The target is a gamma-butyrobetaine hydroxylase-like N-terminal domain-containing protein from Magnetococcales.

Target sequence: MKLDQTRFGSAHLPTEIRQISAEKVLEITWENGLKSRYSMEALRVFCPCAECRGHTPDQKKLIDGKLDVTLKMIEPVGHYAVRLGFSDDHDSGIYDWEMLFDLDENMETYWKGYEAELQQAGKRRRPSVFAIKVV

Starting nanobody, numbered sequentially: QVQLVETGGGLVQPGGSLRLSCTASGFTFSDSTMNWVRQAPGKGLEWLSSIMPGTGIKLYADSVKGRFTISRDNAKNTLYLQMNSLQPDDTAVYFCAKGKALIDEPSADYWGQGTQVTVSS

This is the structural model for those sequences.
């Protein structure tokens, strides 16, 4: 395996990203040829920005209602990450390559945890059309 | 002053191949995200592919999955699009664009003049 400084502190480097809009999926191909697929919902739900994640685990925000979210923008951040913009106008998350790899590797566990949190809070993945709005 | 000049368009039969080039000047090409976008007759803009600076990560739309390959040569300030297995619905004006990859509603800081690709059955 060839190591060089363009790795920027990451053990895992992508070579290709495909936007698959019909499935609402982002697909990453890594240097070793592995492919990771992320629902756009999962990327939105696990957004690492300060607003969504906070600075400590107890500040983490439960993100719901994002089943139908899509990507609007992908912007490189240095050589180590991408910033993702979503159809709900949320665009502050910076997703580094190690986070993306970890997310794919552990998605089953993270998703089960998320579903349990939704159930406990009485919330759901489907967006609310008129949730509690009475004018 | 930023200039983007596309070349390599033309008439090709279905199943054929073309390679588009975009020569850039007036900015630091190697630091920029570069894009290919097309506009078919009577249609809106369609983002096709982007290539990031640095590591050169490539992004692709579904519509060109496996048929088109984006690449860049930073020493020559040139962006490429290799188009294989062309079909009549690939007929469009193809634009080189500088800016972030705006997938849903393509826009760019700067655009080239475009090059016509016609796939004739």
């Amino acid at each position: 395996m060839k190591l060089d400084q363009t790795r920027f502190g990451s053990a895992h480097l992508p070579t290709e990203i495909r936007q698959i809009s019909a499935e609402k999926v982002l697909e990453i191909t890594w240097e070793n040829g592995l492919k990771s697929r992320y629902s756009m919902e999962a990327l939105r739900v696990f957004c690492p920005c300060a607003e969504c994640r906070g600075h400590t685990p107890d500040q983490k925000k439960l993100i719901d209602g994002k089943l139908d979210v899509t990507l609007k923008m992908i912007e490189p951040v240095g050589h180590y990450a991408v910033r993702l913009g979503f159809s709900d106008d949320h665009d502050s998350g910076i997703y580094d390559w190690e986070m993306l790899f970890d997310l794919d590797e552990n998605m089953e566990t993270y998703w089960k945890g998320y579903e349990a949190e939704l159930q406990q809070a009485g919330k759901r993945r489907r967006p609310s059309v008129f949730a509690i709005k009475v004018v | 002053q930023v200039q983007l000049v596309e070349t390599g368009g033309g008439l090709v039969q279905p199943g054929g191949s073309l390679r588009l080039s975009c020569t850039a000047s007036g900015f630091t090409f190697s630091d920029s995200t570069m894009n290919w976008v097309r506009q078919a007759p009577g249609k809106g803009l369609e983002w096709l592919s982007s290539i990031m600076p640095g590591t050169g990560i490539k992004l692709y739309a579904d519509s060109v999955k496996g048929r088109f390959t984006i690449s860049r040569d930073n020493a020559k300030n040139t962006l490429y699009l290799q188009m294989n297995s062309l079909q009549p619905d690939d007929t469009a004006v193809y634009f080189c664009a500088k800016g972030k990859a705006l997938i849903d509603e393509p826009s760019a800081d700067y655009w080239g003049q475009g090059t016509q690709v016609t796939v004739s059955s």

All structures and binding changes here come from a model's prediction of each variant's interface, not from measurements.

## Variant 1: three positions in CDR2

The first variant combined G54->N, G56->R and I57->V. In the starting nanobody, G54 grazed the target's H79, G56 had no steady partner, and I57 rested against the target's P14, I17 and W97.

The result was a poorer predicted binder, so the starting design remained the parent. N54 packed against target H79 and R56 formed a salt bridge with target E31, but the shorter V57 no longer reached W97. The binder's P53 also left target P76, and its K100 lost a salt bridge to target E75. These losses probably outweighed the gains.

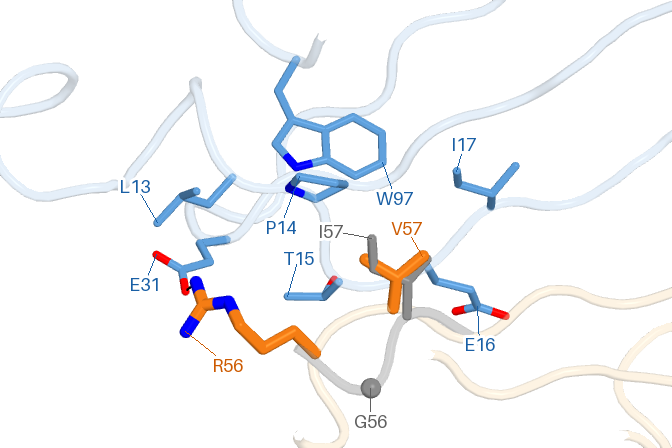
I57->V and G56->R near target P14, I17, E31 and W97, with old side chains in gray, new ones in orange and target residues in blue. These views use one predicted model apiece and draw its polar contacts as dashes; the discussion ignores those that don't recur across predictions.

## Variant 2: positions 52 and 104

M52->L in CDR2 was paired with D104->E in CDR3. The methionine had touched target I74, P76 and V82, and the aspartate lay against target K72.

This pair was predicted to stabilize the complex and became the parent. L52 kept only P76, while E104 held on to K72, reached target L71 and hydrogen-bonded to target T70. Glutamate's extra carbon may have supplied useful reach, though neither substitution was tested alone.

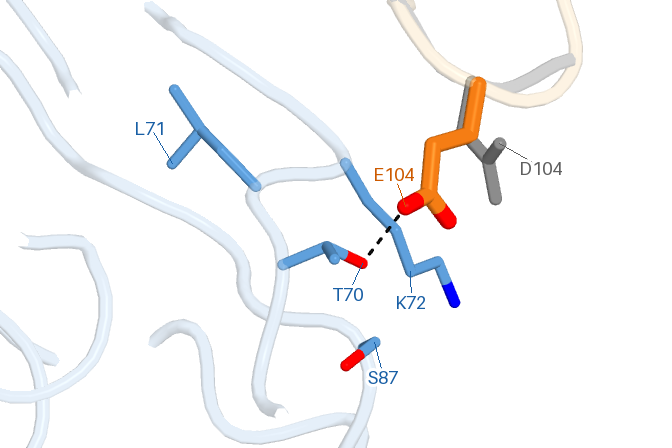
D104->E beside target T70, L71 and K72.

## Variant 3: positions 56, 59 and 101

Next came G56->Q, L59->S and A101->W. G56 had brushed target T15, L59 packed against target I17 and I74, and A101 shared a backbone hydrogen bond with I74.

Predicted binding was far poorer, and the parent stayed. The model could not place this nanobody reliably, so there were no contacts to interpret. Tryptophan may have crowded the backbone pairing, or serine may have left a hydrophobic patch uncovered.

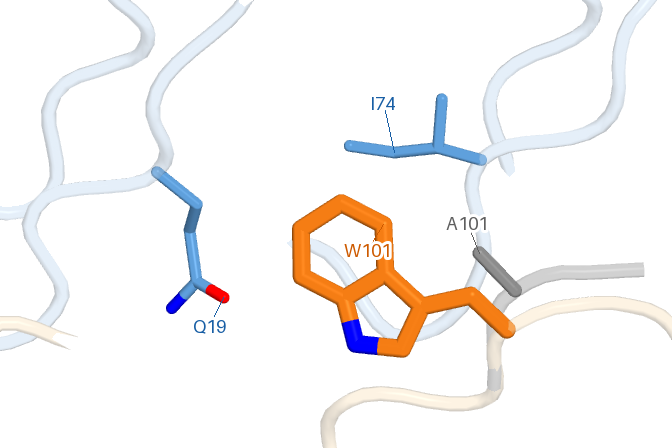
A101->W with target Q19 and I74.

## Variant 4: the charge at 100

K100->E reversed a charge in CDR3. The lysine had lain along target M73 and E75, forming a salt bridge with the latter.

The substitution was predicted to destabilize the complex greatly and was dropped. E100 sat close to target E75, so an attraction had most likely become a repulsion.

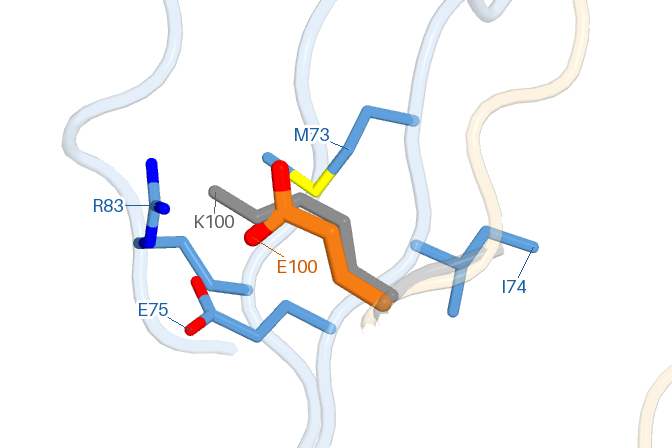
K100->E near target M73, E75 and R83.

## Variant 5: three positions in CDR3

This variant carried A101->S, I103->V and E104->D. The backbones of A101 and I103 had bonded to target I74 and K72, respectively. The I103 side chain nestled among target Q19, L71, K72 and I74, and E104 reached target T70, L71 and K72.

It was a much poorer predicted binder and was set aside. S101 and V103 made only glancing contact, both backbone bonds vanished, and D104 kept just K72. Together, three modest changes appear to have loosened CDR3 from the target's strand.

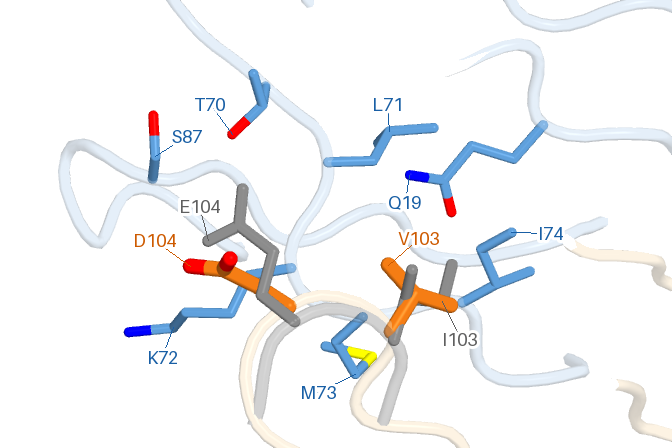
I103->V and E104->D with target Q19, T70, L71, K72 and I74.

## Variant 6: positions 52, 53 and 55

L52->F, P53->A and T55->I were made together. Both L52 and P53 had leaned on target P76, while T55 touched target F8.

The trio gave a better predicted binder and was carried forward. F52 spread across target E75, P76 and V82, A53 had no lasting contact, and I55 stayed on F8. The ring's broader coverage of a largely nonpolar surface is a plausible explanation, although its share was not isolated.

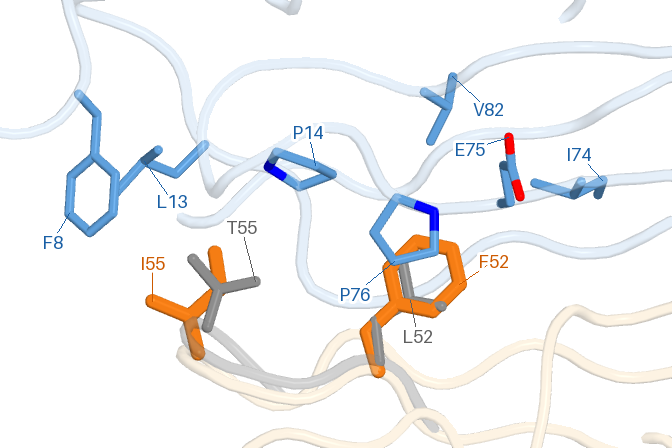
L52->F and T55->I with target F8, E75, P76 and V82.

## Variant 7: two phenylalanines

I57->F and I103->F put a ring in each of two loops. I57 had contacted target P14, E16, I17 and W97. I103 had contacted target Q19, L71 and I74, and bonded to the backbone of K72.

The model predicted a strongly destabilized complex, leaving the parent unchanged. No trustworthy binding arrangement emerged. One or both sites may be too tight for a rigid ring.

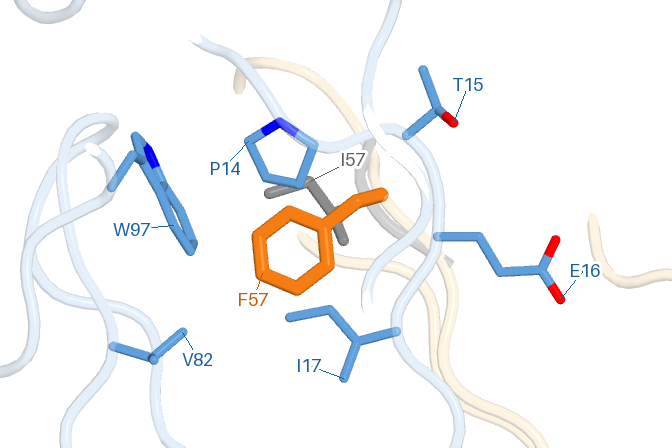
I57->F among target P14, E16, I17 and W97.

## Variant 8: positions 100, 103 and 104

Here CDR3 received K100->I, I103->Y and E104->Y. In the parent, K100 paired with target E75, I103 sat against target Q19, L71 and I74, and E104 hydrogen-bonded to target T70.

This was a far poorer predicted binder, and it went no further. I100 touched E75 without a charge to offer, Y103 met target L71 and K72 but lost Q19 and I74, and Y104 found no steady partner. The backbone bond from binder A101 to target I74 disappeared, and contacts shifted as far away as the binder's D62, suggesting a disturbance across the interface.

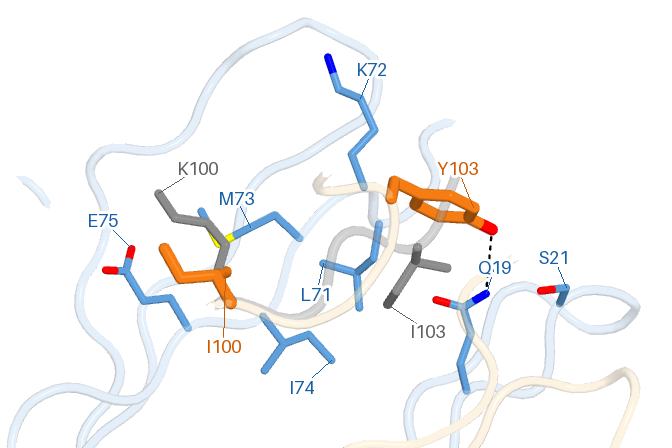
I103->Y and K100->I with target Q19, L71, K72, I74 and E75.

## Variant 9: a methyl group at 54

G54->A added a small side chain where glycine had only skimmed target H79.

Predicted binding was essentially unchanged, and glycine was retained. A54 did pack against H79, but that extra contact apparently counted for little.

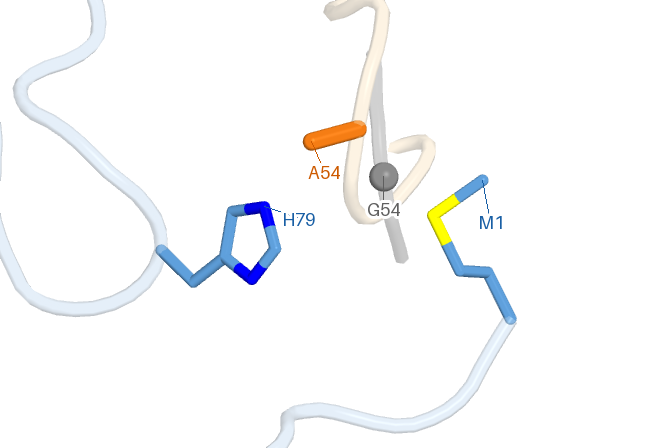
G54->A beside target H79.

## Variant 10: an isomer at 103

I103->L moved a branch point while keeping the side chain's size. Isoleucine had packed against target Q19, L71 and I74, with a backbone bond to target K72.

Leucine was predicted to stabilize the complex, and this variant became the parent. L103 kept those contacts and added packing against K72. The binder's framework residue W47 now met target Q19, although binder I57 lost target E16 and binder E104 lost target L71. Leucine's shape probably suited the site better. Valine, phenylalanine and tyrosine had all appeared here in poorer variants, but always alongside other substitutions.

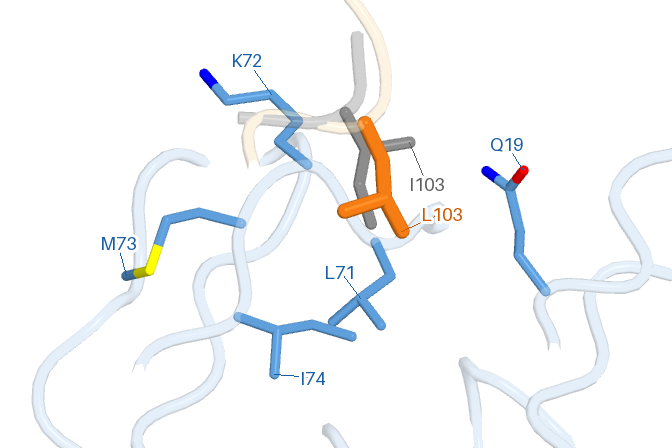
I103->L among target Q19, L71, K72 and I74.

## Variant 11: a hydroxyl at 52

F52->Y added a hydroxyl group to the ring resting on target P76 and V82.

That alone produced a much poorer predicted binder, so phenylalanine stayed. The model found no convincing placement for the nanobody. Perhaps the hydroxyl lacked room, or would have been buried without a hydrogen-bonding partner.

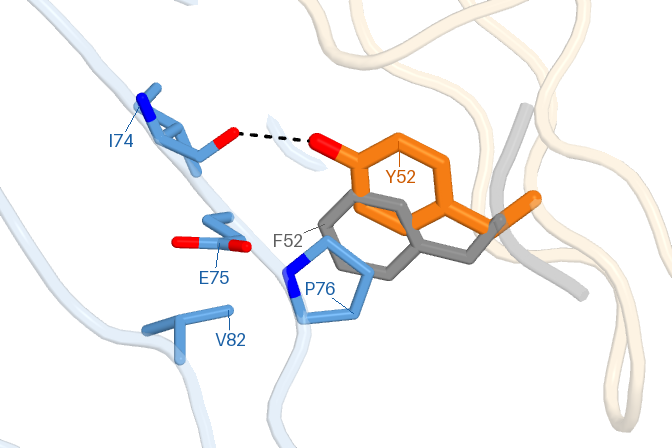
F52->Y near target I74, P76 and V82.

## Variant 12: serine at 102

L102->S put a small polar residue in place of a leucine that had lain against target M73.

The predicted stability of the complex hardly moved, and the parent was kept. S102 merely brushed target K72, and the neighboring L103 stopped packing against that residue. The contact between position 102 and M73 therefore seemed dispensable.

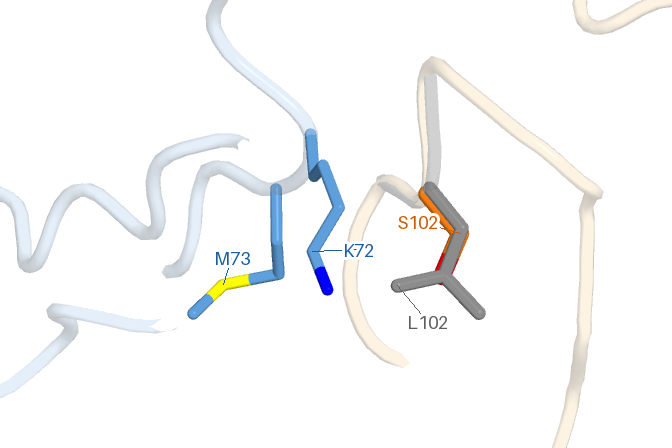
L102->S with target K72 and M73.

## Variant 13: positions 33 and 104

T33->I in CDR1 accompanied E104->R. T33 had made light contact with target P76, while E104 hydrogen-bonded to target T70 and lay against target K72.

Together they were predicted to destabilize the complex severely, and neither was kept. I33 packed against P76 and R104 remained on K72, but the T70 bond was gone, as was the contact between binder W47 and target Q19. Losing that bond and placing a positive charge beside a lysine could explain the result, though I33 may have contributed.

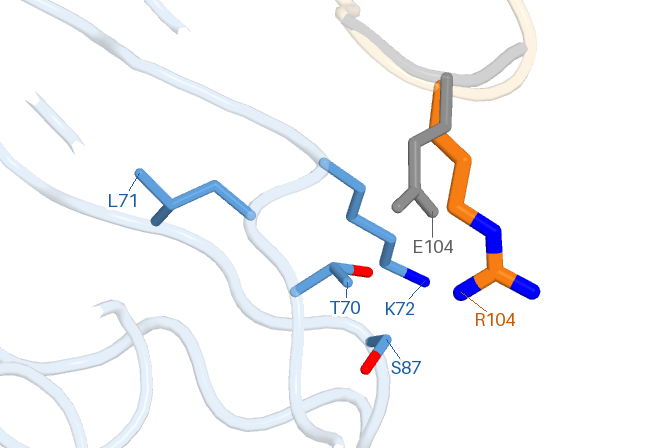
E104->R beside target T70, L71 and K72.

## Variant 14: glutamine at 55

I55->Q introduced a polar side chain where the parent's isoleucine only grazed target P14.

It was neither a better nor a poorer predicted binder, so isoleucine remained. Q55 packed against target F8, and a salt bridge appeared between binder K65 and target E16. The added contacts brought no evident benefit.

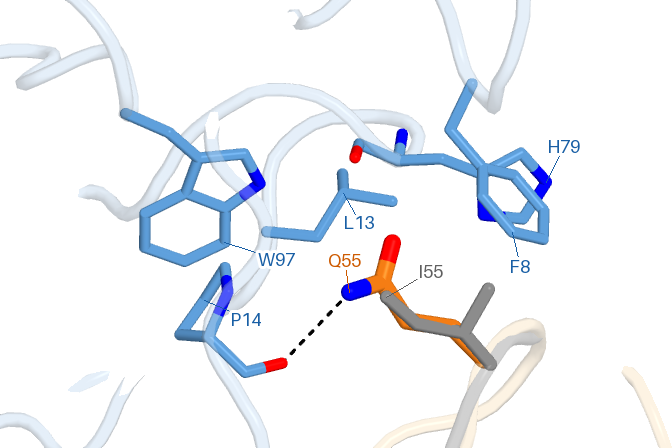
I55->Q near target F8, L13 and P14.

## Variant 15: serine at 55

I55->S shortened the same side chain, again starting from its faint contact with target P14.

Predicted binding stayed about level, and the substitution was not adopted. S55 only skimmed target H79. With isoleucine, glutamine and serine faring alike, this position probably contributed little.

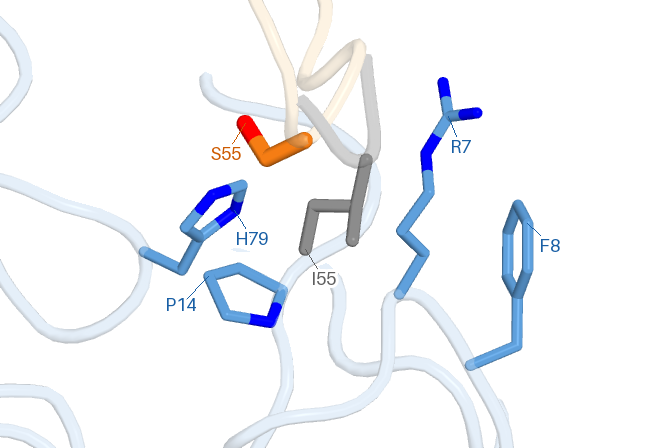
I55->S with target F8, P14 and H79.

## What the predictions favor

The best design overall was variant 10, a far better predicted binder than the starting nanobody. It carried M52->F, P53->A, T55->I, I103->L and D104->E.

Final sequence: QVQLVETGGGLVQPGGSLRLSCTASGFTFSDSTMNWVRQAPGKGLEWLSSIFAGIGIKLYADSVKGRFTISRDNAKNTLYLQMNSLQPDDTAVYFCAKGKALLEEPSADYWGQGTQVTVSS

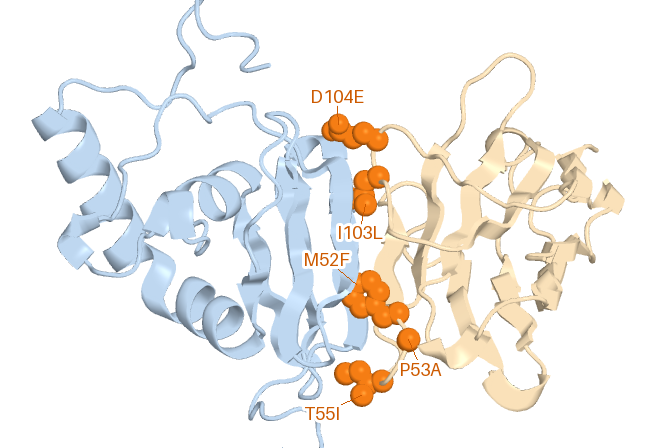
The final complex, with the target in pale blue, the binder in pale orange and side chains that differ from the start as orange spheres.

The modelled interface rested on backbone pairing with two target strands. Binder K58, Y60 and D62 ran along target T15, I17 and Q19, while binder A101 and L103 bonded to target I74 and K72.

Around that pairing, the predictions favor closely fitted hydrophobic side chains: phenylalanine at binder position 52 against target P76 and V82, and leucine at 103 among target Q19, L71, K72 and I74. They also support keeping the binder's I57, L59 and small A101, though these were only changed in combination. For polar contacts, they favor lysine at 100 opposite target E75 and, less certainly, glutamate at 104 reaching target T70. Binder positions 54, 55 and 102 tolerated the single substitutions tried.

The clearest things to avoid in the binder are a negative charge at 100 and tyrosine at 52. The combined variants also argue, more tentatively, against aromatic rings at 57, 101 or 103, valine at 57 or 103, and arginine at 104.